# Designing a minibinder against thiamine diphosphokinase

Let's begin with a tryptophan. It sits on a helix of our target, thiamine diphosphokinase from Candidatus Cloacimonadota, offering a broad ring among aliphatic and polar neighbours. Every structure and binding outcome here comes from computation, not experiment.

The target: MSDDARTAWLITNHAPLSIPFGYENIKGDIIAVDRGLIRVRELGLKPRVIIGDMDSLPAEELDRYPDTEVIRHNSEKNETDTELALIWCVQKGVYDEIMVCNSLDGRFDHSAAIIQNLIWLHLQNIPCRVESLDQTLFFLKKDNLIKGKPGDMLSLISYSEYSRFIDSIGLKYPLDKLMIAQHQSRGISNELIQKSARIRLEEGLVLAVFTHT

The starting binder, 63 residues long: SYRDMTKEEQIARYEAKLKEAEEKLAKLEAEGDDSMVAQFVKGKFKLFIEKTEEALEEVRRRR

A model of the two together, with the target as the first chain:
Amino acid sequence: MSDDARTAWLITNHAPLSIPFGYENIKGDIIAVDRGLIRVRELGLKPRVIIGDMDSLPAEELDRYPDTEVIRHNSEKNETDTELALIWCVQKGVYDEIMVCNSLDGRFDHSAAIIQNLIWLHLQNIPCRVESLDQTLFFLKKDNLIKGKPGDMLSLISYSEYSRFIDSIGLKYPLDKLMIAQHQSRGISNELIQKSARIRLEEGLVLAVFTHT
Amino acid sequence: SYRDMTKEEQIARYEAKLKEAEEKLAKLEAEGDDSMVAQFVKGKFKLFIEKTEEALEEVRRRR
Repeated sequence: MSDDARTAWLITNHAPLSIPFGYENIKGDIIAVDRGLIRVRELGLKPRVIIGDMDSLPAEELDRYPDTEVIRHNSEKNETDTELALIWCVQKGVYDEIMVCNSLDGRFDHSAAIIQNLIWLHLQNIPCRVESLDQTLFFLKKDNLIKGKPGDMLSLISYSEYSRFIDSIGLKYPLDKLMIAQHQSRGISNELIQKSARIRLEEGLVLAVFTHT
Repeated sequence: SYRDMTKEEQIARYEAKLKEAEEKLAKLEAEGDDSMVAQFVKGKFKLFIEKTEEALEEVRRRR
């Protein structure tokens, strides 16, 4: 019996040309988000589904994938195409994790909305990460293993009023029994001192911003 | 696999997802947390419920 995790990879219009993981190494379903389908083609990926309003997408791009499901949404909606694609993933109920590829260099309001969606998914116990050019954003679970290299930067931001850590291994500034507060920014920046960091979170809602240096 | 689900399986999956979301929304509303995070999460659940009800109706209309 196969127990392989099933991952959804959302490729948005702002997906970077490279990610630290490497697009050639991804496994799972490719979710093309509106004009992100052009990026899917440029990256040599094959979409499982195409989601969006399609108003600005050339018909030739859709015609390249005649066997791929297309889910159209009304262009006068208040929701972003990324948000609707995330809803689709949750409705299907088959994904153990979701990756959103977005360089976060477009409109700031769209980038901030992605963080809100990450929180919503986290609270449903669905791991979701934003894969950017040199950064990965994700909310911490109770027990986290973060792979990188010495010198990589890790910023921790509380989205609950307070967050408490149990301990950590592999960080320049240990997190043992540390409490961080939503209203404070000091003391949240950290750095890997080995190939990986382990972080155990006792309680709270913590955004990790991991930067490959 | 969801790609090969029958109509009846799709309906059951949507109904289960609606029940889960409605229970989570009700719990959040009962907790009385008025923080900005709590408010937008409630909004996300309401949106998810709306979109899932639309999808369920569409599946039920198919022959």

Our tryptophan is the target's Trp120. The binder's second helix surrounds it with Lys44, Phe45 and Phe48, while the first helix and leading loop lie against target Gln91 and Lys92. Each mutant is built on the best design so far, the incumbent, and compared with it.

1. We start with R13S/F40D/A55G, and predicted binding is weaker. On the binder's first helix, Ser13 loses arginine's hydrogen bond to the backbone of target Lys92. On the second, Asp40 keeps target Gln116 but leaves Ile119, and Gly55 may loosen the helix. Any of these could contribute, and the starting design stays.

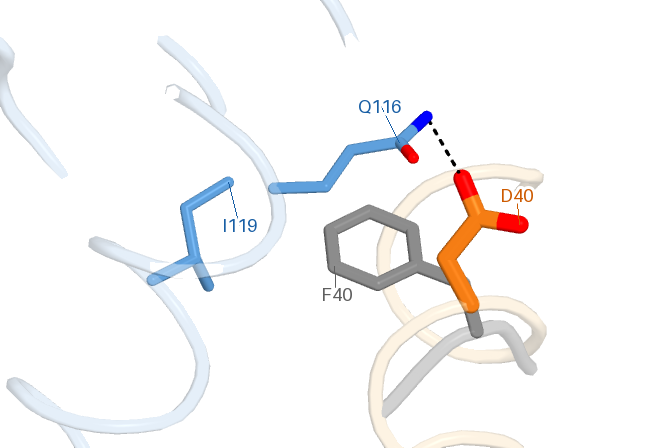
F40D beside target Gln116 and Ile119, with the old side chain gray, the new one orange and target residues blue. The close-ups each come from a single predicted structure, whose polar contacts are dashed; the text follows the consensus of the predictions, so the two can differ.

2. With Y2W/F45W, predicted affinity increases. In the binder's loop, Trp2 keeps target Lys92 but gives up tyrosine's other contacts, including hydrogen bonds to Arg48 and Tyr95. Binder Trp45 meets target Trp120 and Gln124, as phenylalanine does. Its larger ring may cover them better, though the contacts alone don't explain the gain. Both edits carry forward.

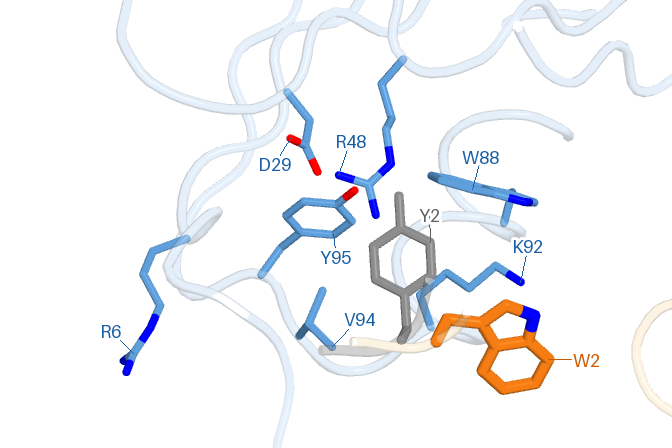
Y2W among target Arg6, Arg48, Trp88, Lys92 and Tyr95.

3. F48G/K51L makes predicted binding much weaker, and the binder can no longer be placed reliably. Glycine removes the ring that lies against target Ile87, Val90, Gln91 and Trp120, plausibly hollowing out the interface. Binder Lys51, which rests on target Leu84 and Ile87, changes too, so the blame can't be divided.

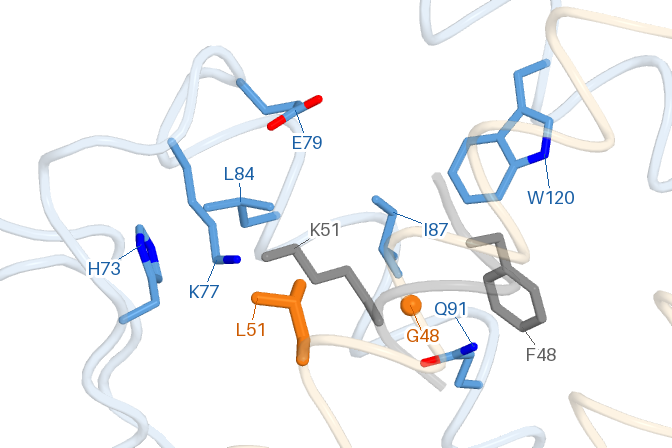
F48G/K51L with target Leu84, Ile87, Gln91 and Trp120.

4. Next comes Y14W/A55F, and predicted affinity decreases sharply. Binder Trp14 keeps target Gln91 and adds Lys92, while Phe55 finds no lasting partner. Elsewhere, binder Lys51 slips off target Ile87. Perhaps the extra bulk disturbs how the helices sit.

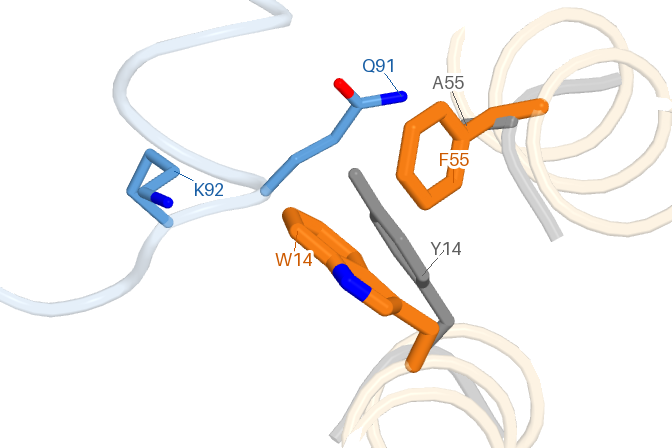
Y14W/A55F near target Gln91 and Lys92.

5. For V37Y/K44F/K51H, predicted binding is far weaker. Binder Tyr37 settles against target Ile119 and Tyr159, and binder His51 hydrogen-bonds to target Glu79. But phenylalanine at 44 cannot reproduce lysine's salt bridge to target Glu83 or its hydrogen bond to Asn117. Stranding those polar groups may outweigh the new contacts.

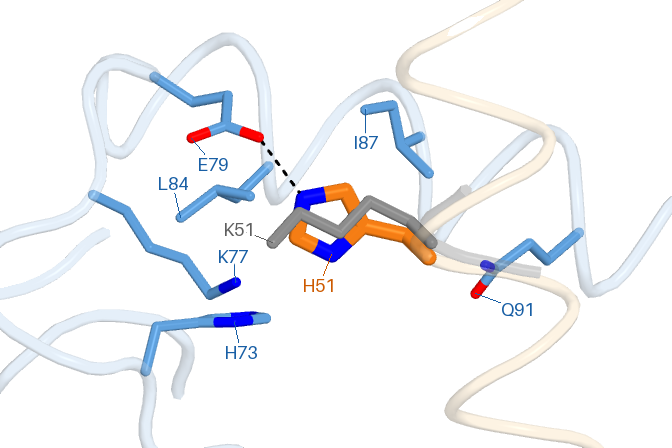
K51H beside target Lys77, Glu79, Leu84 and Ile87.

6. Y14Q/K17L/V37L brings a large decrease in predicted affinity. The new leucines meet target Gln91 and Ile119, but binder Gln14 only grazes Gln91, and binder Trp2 loses target Lys92. The ring of Tyr14 may help hold this end of the binder in place.

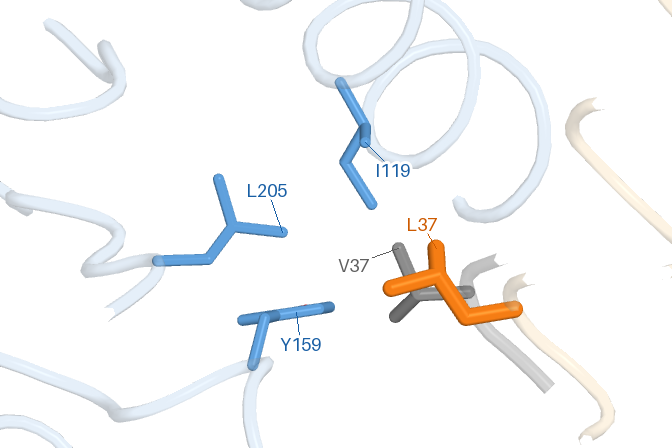
V37L with target Ile119, Tyr159 and Leu205.

7. Now take R3Q/K44N: predicted binding is essentially unchanged. Binder Asn44 replaces the salt bridge to target Glu83 with a hydrogen bond and stays against Trp120. In the loop, Gln3 removes a positive charge near target Arg48. Either a neutral polar partner satisfies Glu83, or the edits offset each other. The incumbent stays.

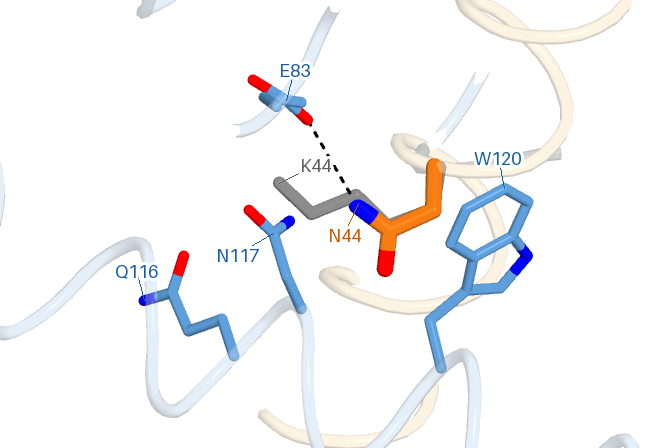
K44N among target Glu83, Gln116, Asn117 and Trp120.

8. With R3A/Y14N/K44G, predicted affinity decreases steeply. Binder Gly44 has no side chain to offer target Glu83 or Asn117, binder Asn14 lets go of target Gln91, and binder Val41 parts from target Leu123. Any relief from removing the loop's Arg3 charge seems small beside these losses.

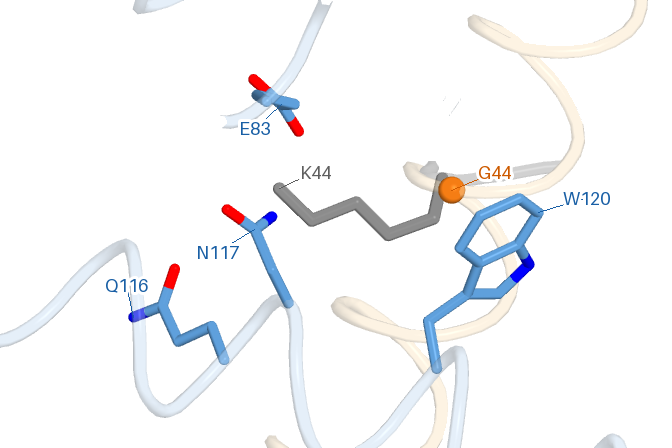
K44G with target Glu83, Gln116, Asn117 and Trp120.

9. K44R/F48P gives much weaker predicted binding, with no trustworthy arrangement of the complex. Arginine retains the charge that pairs with target Glu83. Proline, however, removes the binder's Phe48 ring and tends to break helices, making it the likelier culprit.

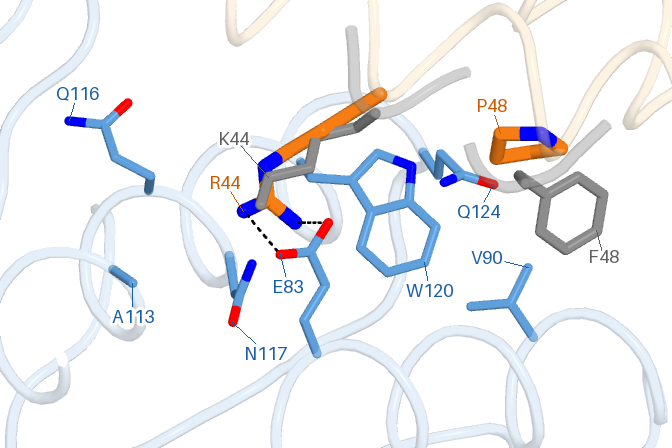
K44R/F48P near target Glu83, Val90, Asn117 and Trp120.

10. Consider L47I/T52V, where predicted affinity decreases greatly. On the binder's second helix, Ile47 keeps target Glu79 but loses Glu83 and Ile87. Binder Val52 still touches target Gln91, yet lacks threonine's hydroxyl for the hydrogen bond. Both edits preserve size, so branching, polarity or both appear to matter.

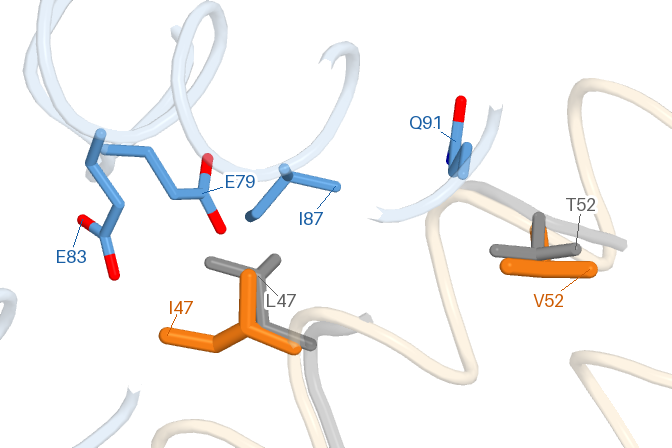
L47I/T52V beside target Glu79, Glu83, Ile87 and Gln91.

11. For S1N/K17D/A55S, predicted binding is much weaker. These binder positions touch the target lightly at most, before and after, so the contacts offer little explanation. One possibility is that Asp17 puts a negative charge near the backbone carbonyls that end a target helix.

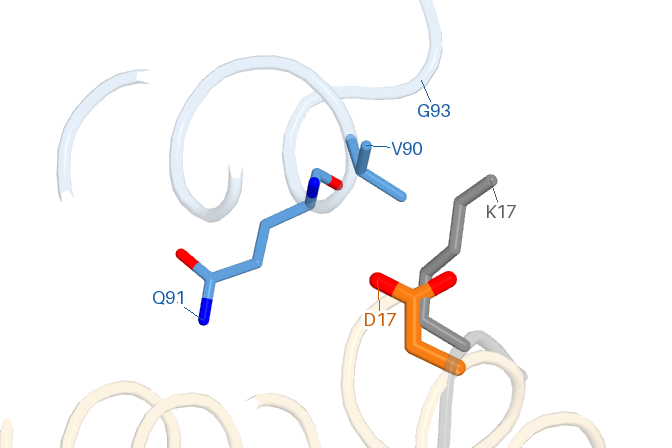
K17D near target Val90, Gln91 and Gly93.

12. F48Y/A55Q decreases predicted affinity. Binder Tyr48 keeps phenylalanine's partners, target Ile87, Val90, Gln91 and Trp120, while Gln55 merely brushes the target. A hydroxyl may be costly to bury in this largely hydrophobic spot, although the mutant doesn't isolate that effect.

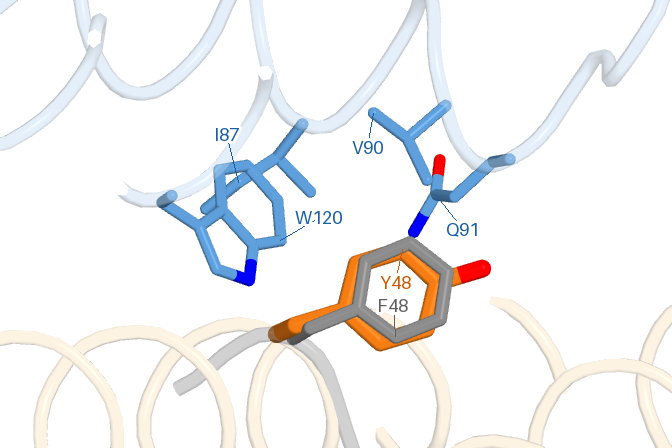
F48Y among target Ile87, Val90, Gln91 and Trp120.

13. With W2Y/R13H/K27A, predicted affinity holds about level. Binder His13 bonds to the backbone of target Gln91 instead of Lys92, the restored Tyr2 only skims Lys92, and binder position 27 remains out of contact. This hints that Trp45 matters more than Trp2 in the second mutant's gain. We keep the incumbent.

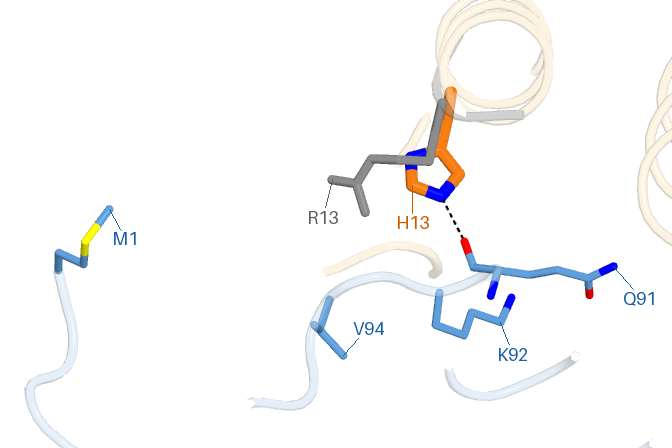
R13H beside target Gln91, Lys92 and Val94.

14. F48K/E54D leaves predicted binding far weaker, and no dependable binding geometry emerges. The incumbent's Glu54 hardly reaches target Lys77, so suspicion falls on binder Lys48, which brings a charge where the target's Ile87, Val90 and Trp120 would suit a nonpolar ring.

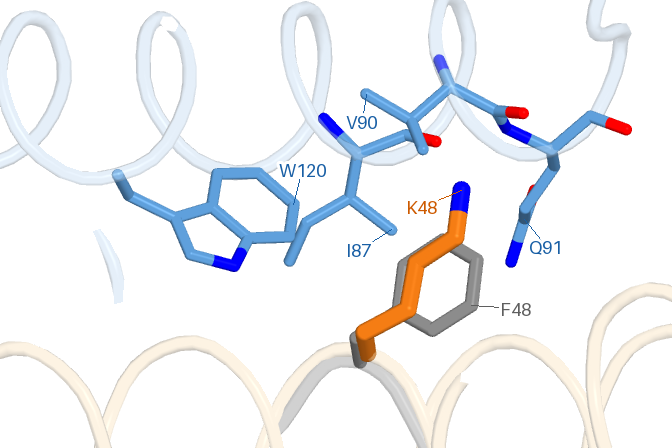
F48K laid onto the incumbent's pose, with target Ile87, Val90, Gln91 and Trp120.

15. Turn to L47Y/K51F, and predicted binding is weaker. Binder Tyr47 gains a hydrogen bond to target Glu79 but loses Ile87. Binder Phe51 keeps target Leu84 and Ile87 and removes a like charge beside Lys77. As with L47I, losing position 47's grip on Ile87 may be the cost.

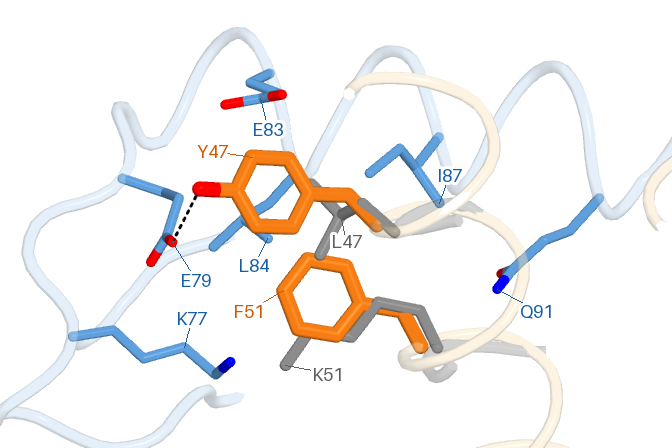
L47Y/K51F with target Lys77, Glu79, Glu83, Leu84 and Ile87.

16. Under F40E/F48V, predicted affinity decreases sharply, and the binder's placement becomes uncertain. Two rings disappear from its second helix, one facing target Gln116 and the other between target Ile87 and Trp120. Valine is hydrophobic, but probably too short to fill the space at 48.

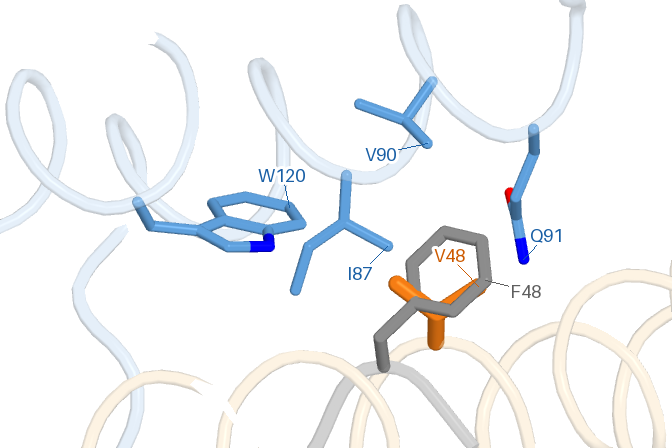
F48V near target Ile87, Val90, Gln91 and Trp120.

17. With S1D/R13K/F40S, predicted binding is stronger. Binder Asp1 forms a salt bridge with target Arg48, where serine has no steady partner. Binder Lys13 keeps the backbone hydrogen bond to target Lys92 and also lies against it, while binder Ser40 trades packing for a hydrogen bond to target Gln116. The binder's Trp2 now reaches target Arg48 and Trp88, and its Tyr14 hydrogen-bonds to target Lys92. Better polar pairing around the rim is a plausible reason, and all three edits carry forward together.

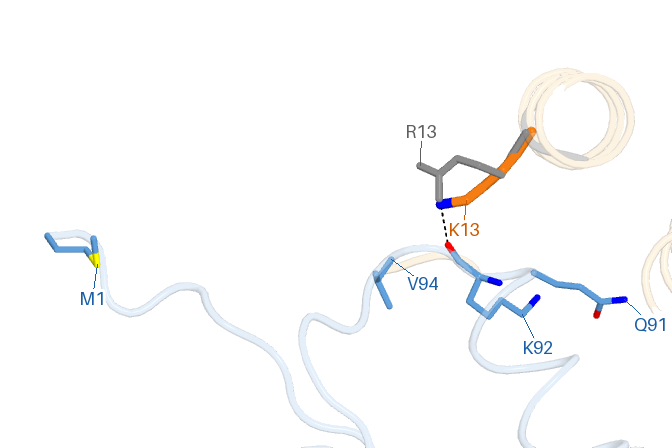
R13K beside target Gln91, Lys92 and Val94.

The best design overall is therefore the starting binder with S1D/Y2W/R13K/F40S/F45W: DWRDMTKEEQIAKYEAKLKEAEEKLAKLEAEGDDSMVAQSVKGKWKLFIEKTEEALEEVRRRR

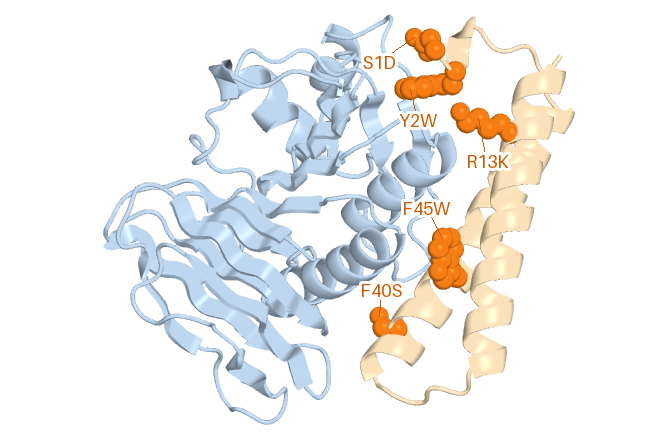
The final complex, with the target pale blue, the binder pale orange and side chains that differ from the start as orange spheres.

So what does this target want? Remembering that the edits always come in groups, we can say that the predictions favor an interface carried by the binder's second helix. They favor phenylalanine at 48 against target Ile87, Val90 and Trp120, a large aromatic at 45, and leucine at 47 reaching target Ile87. Beside that core, they favor lysine or another hydrogen-bond donor at 44 for target Glu83, and binder Thr52 and Tyr14 for target Gln91.

At the rim, the preferred combination is an acid at binder position 1 for target Arg48, a donor at 13 for the target's backbone, and a small polar residue at 40 for target Gln116. Designs fare worse in the predictions when they replace the binder's Phe48, even with tyrosine, strip the polar group from 44, reshape 47, exchange Tyr14, or put an acid at 17 or 40.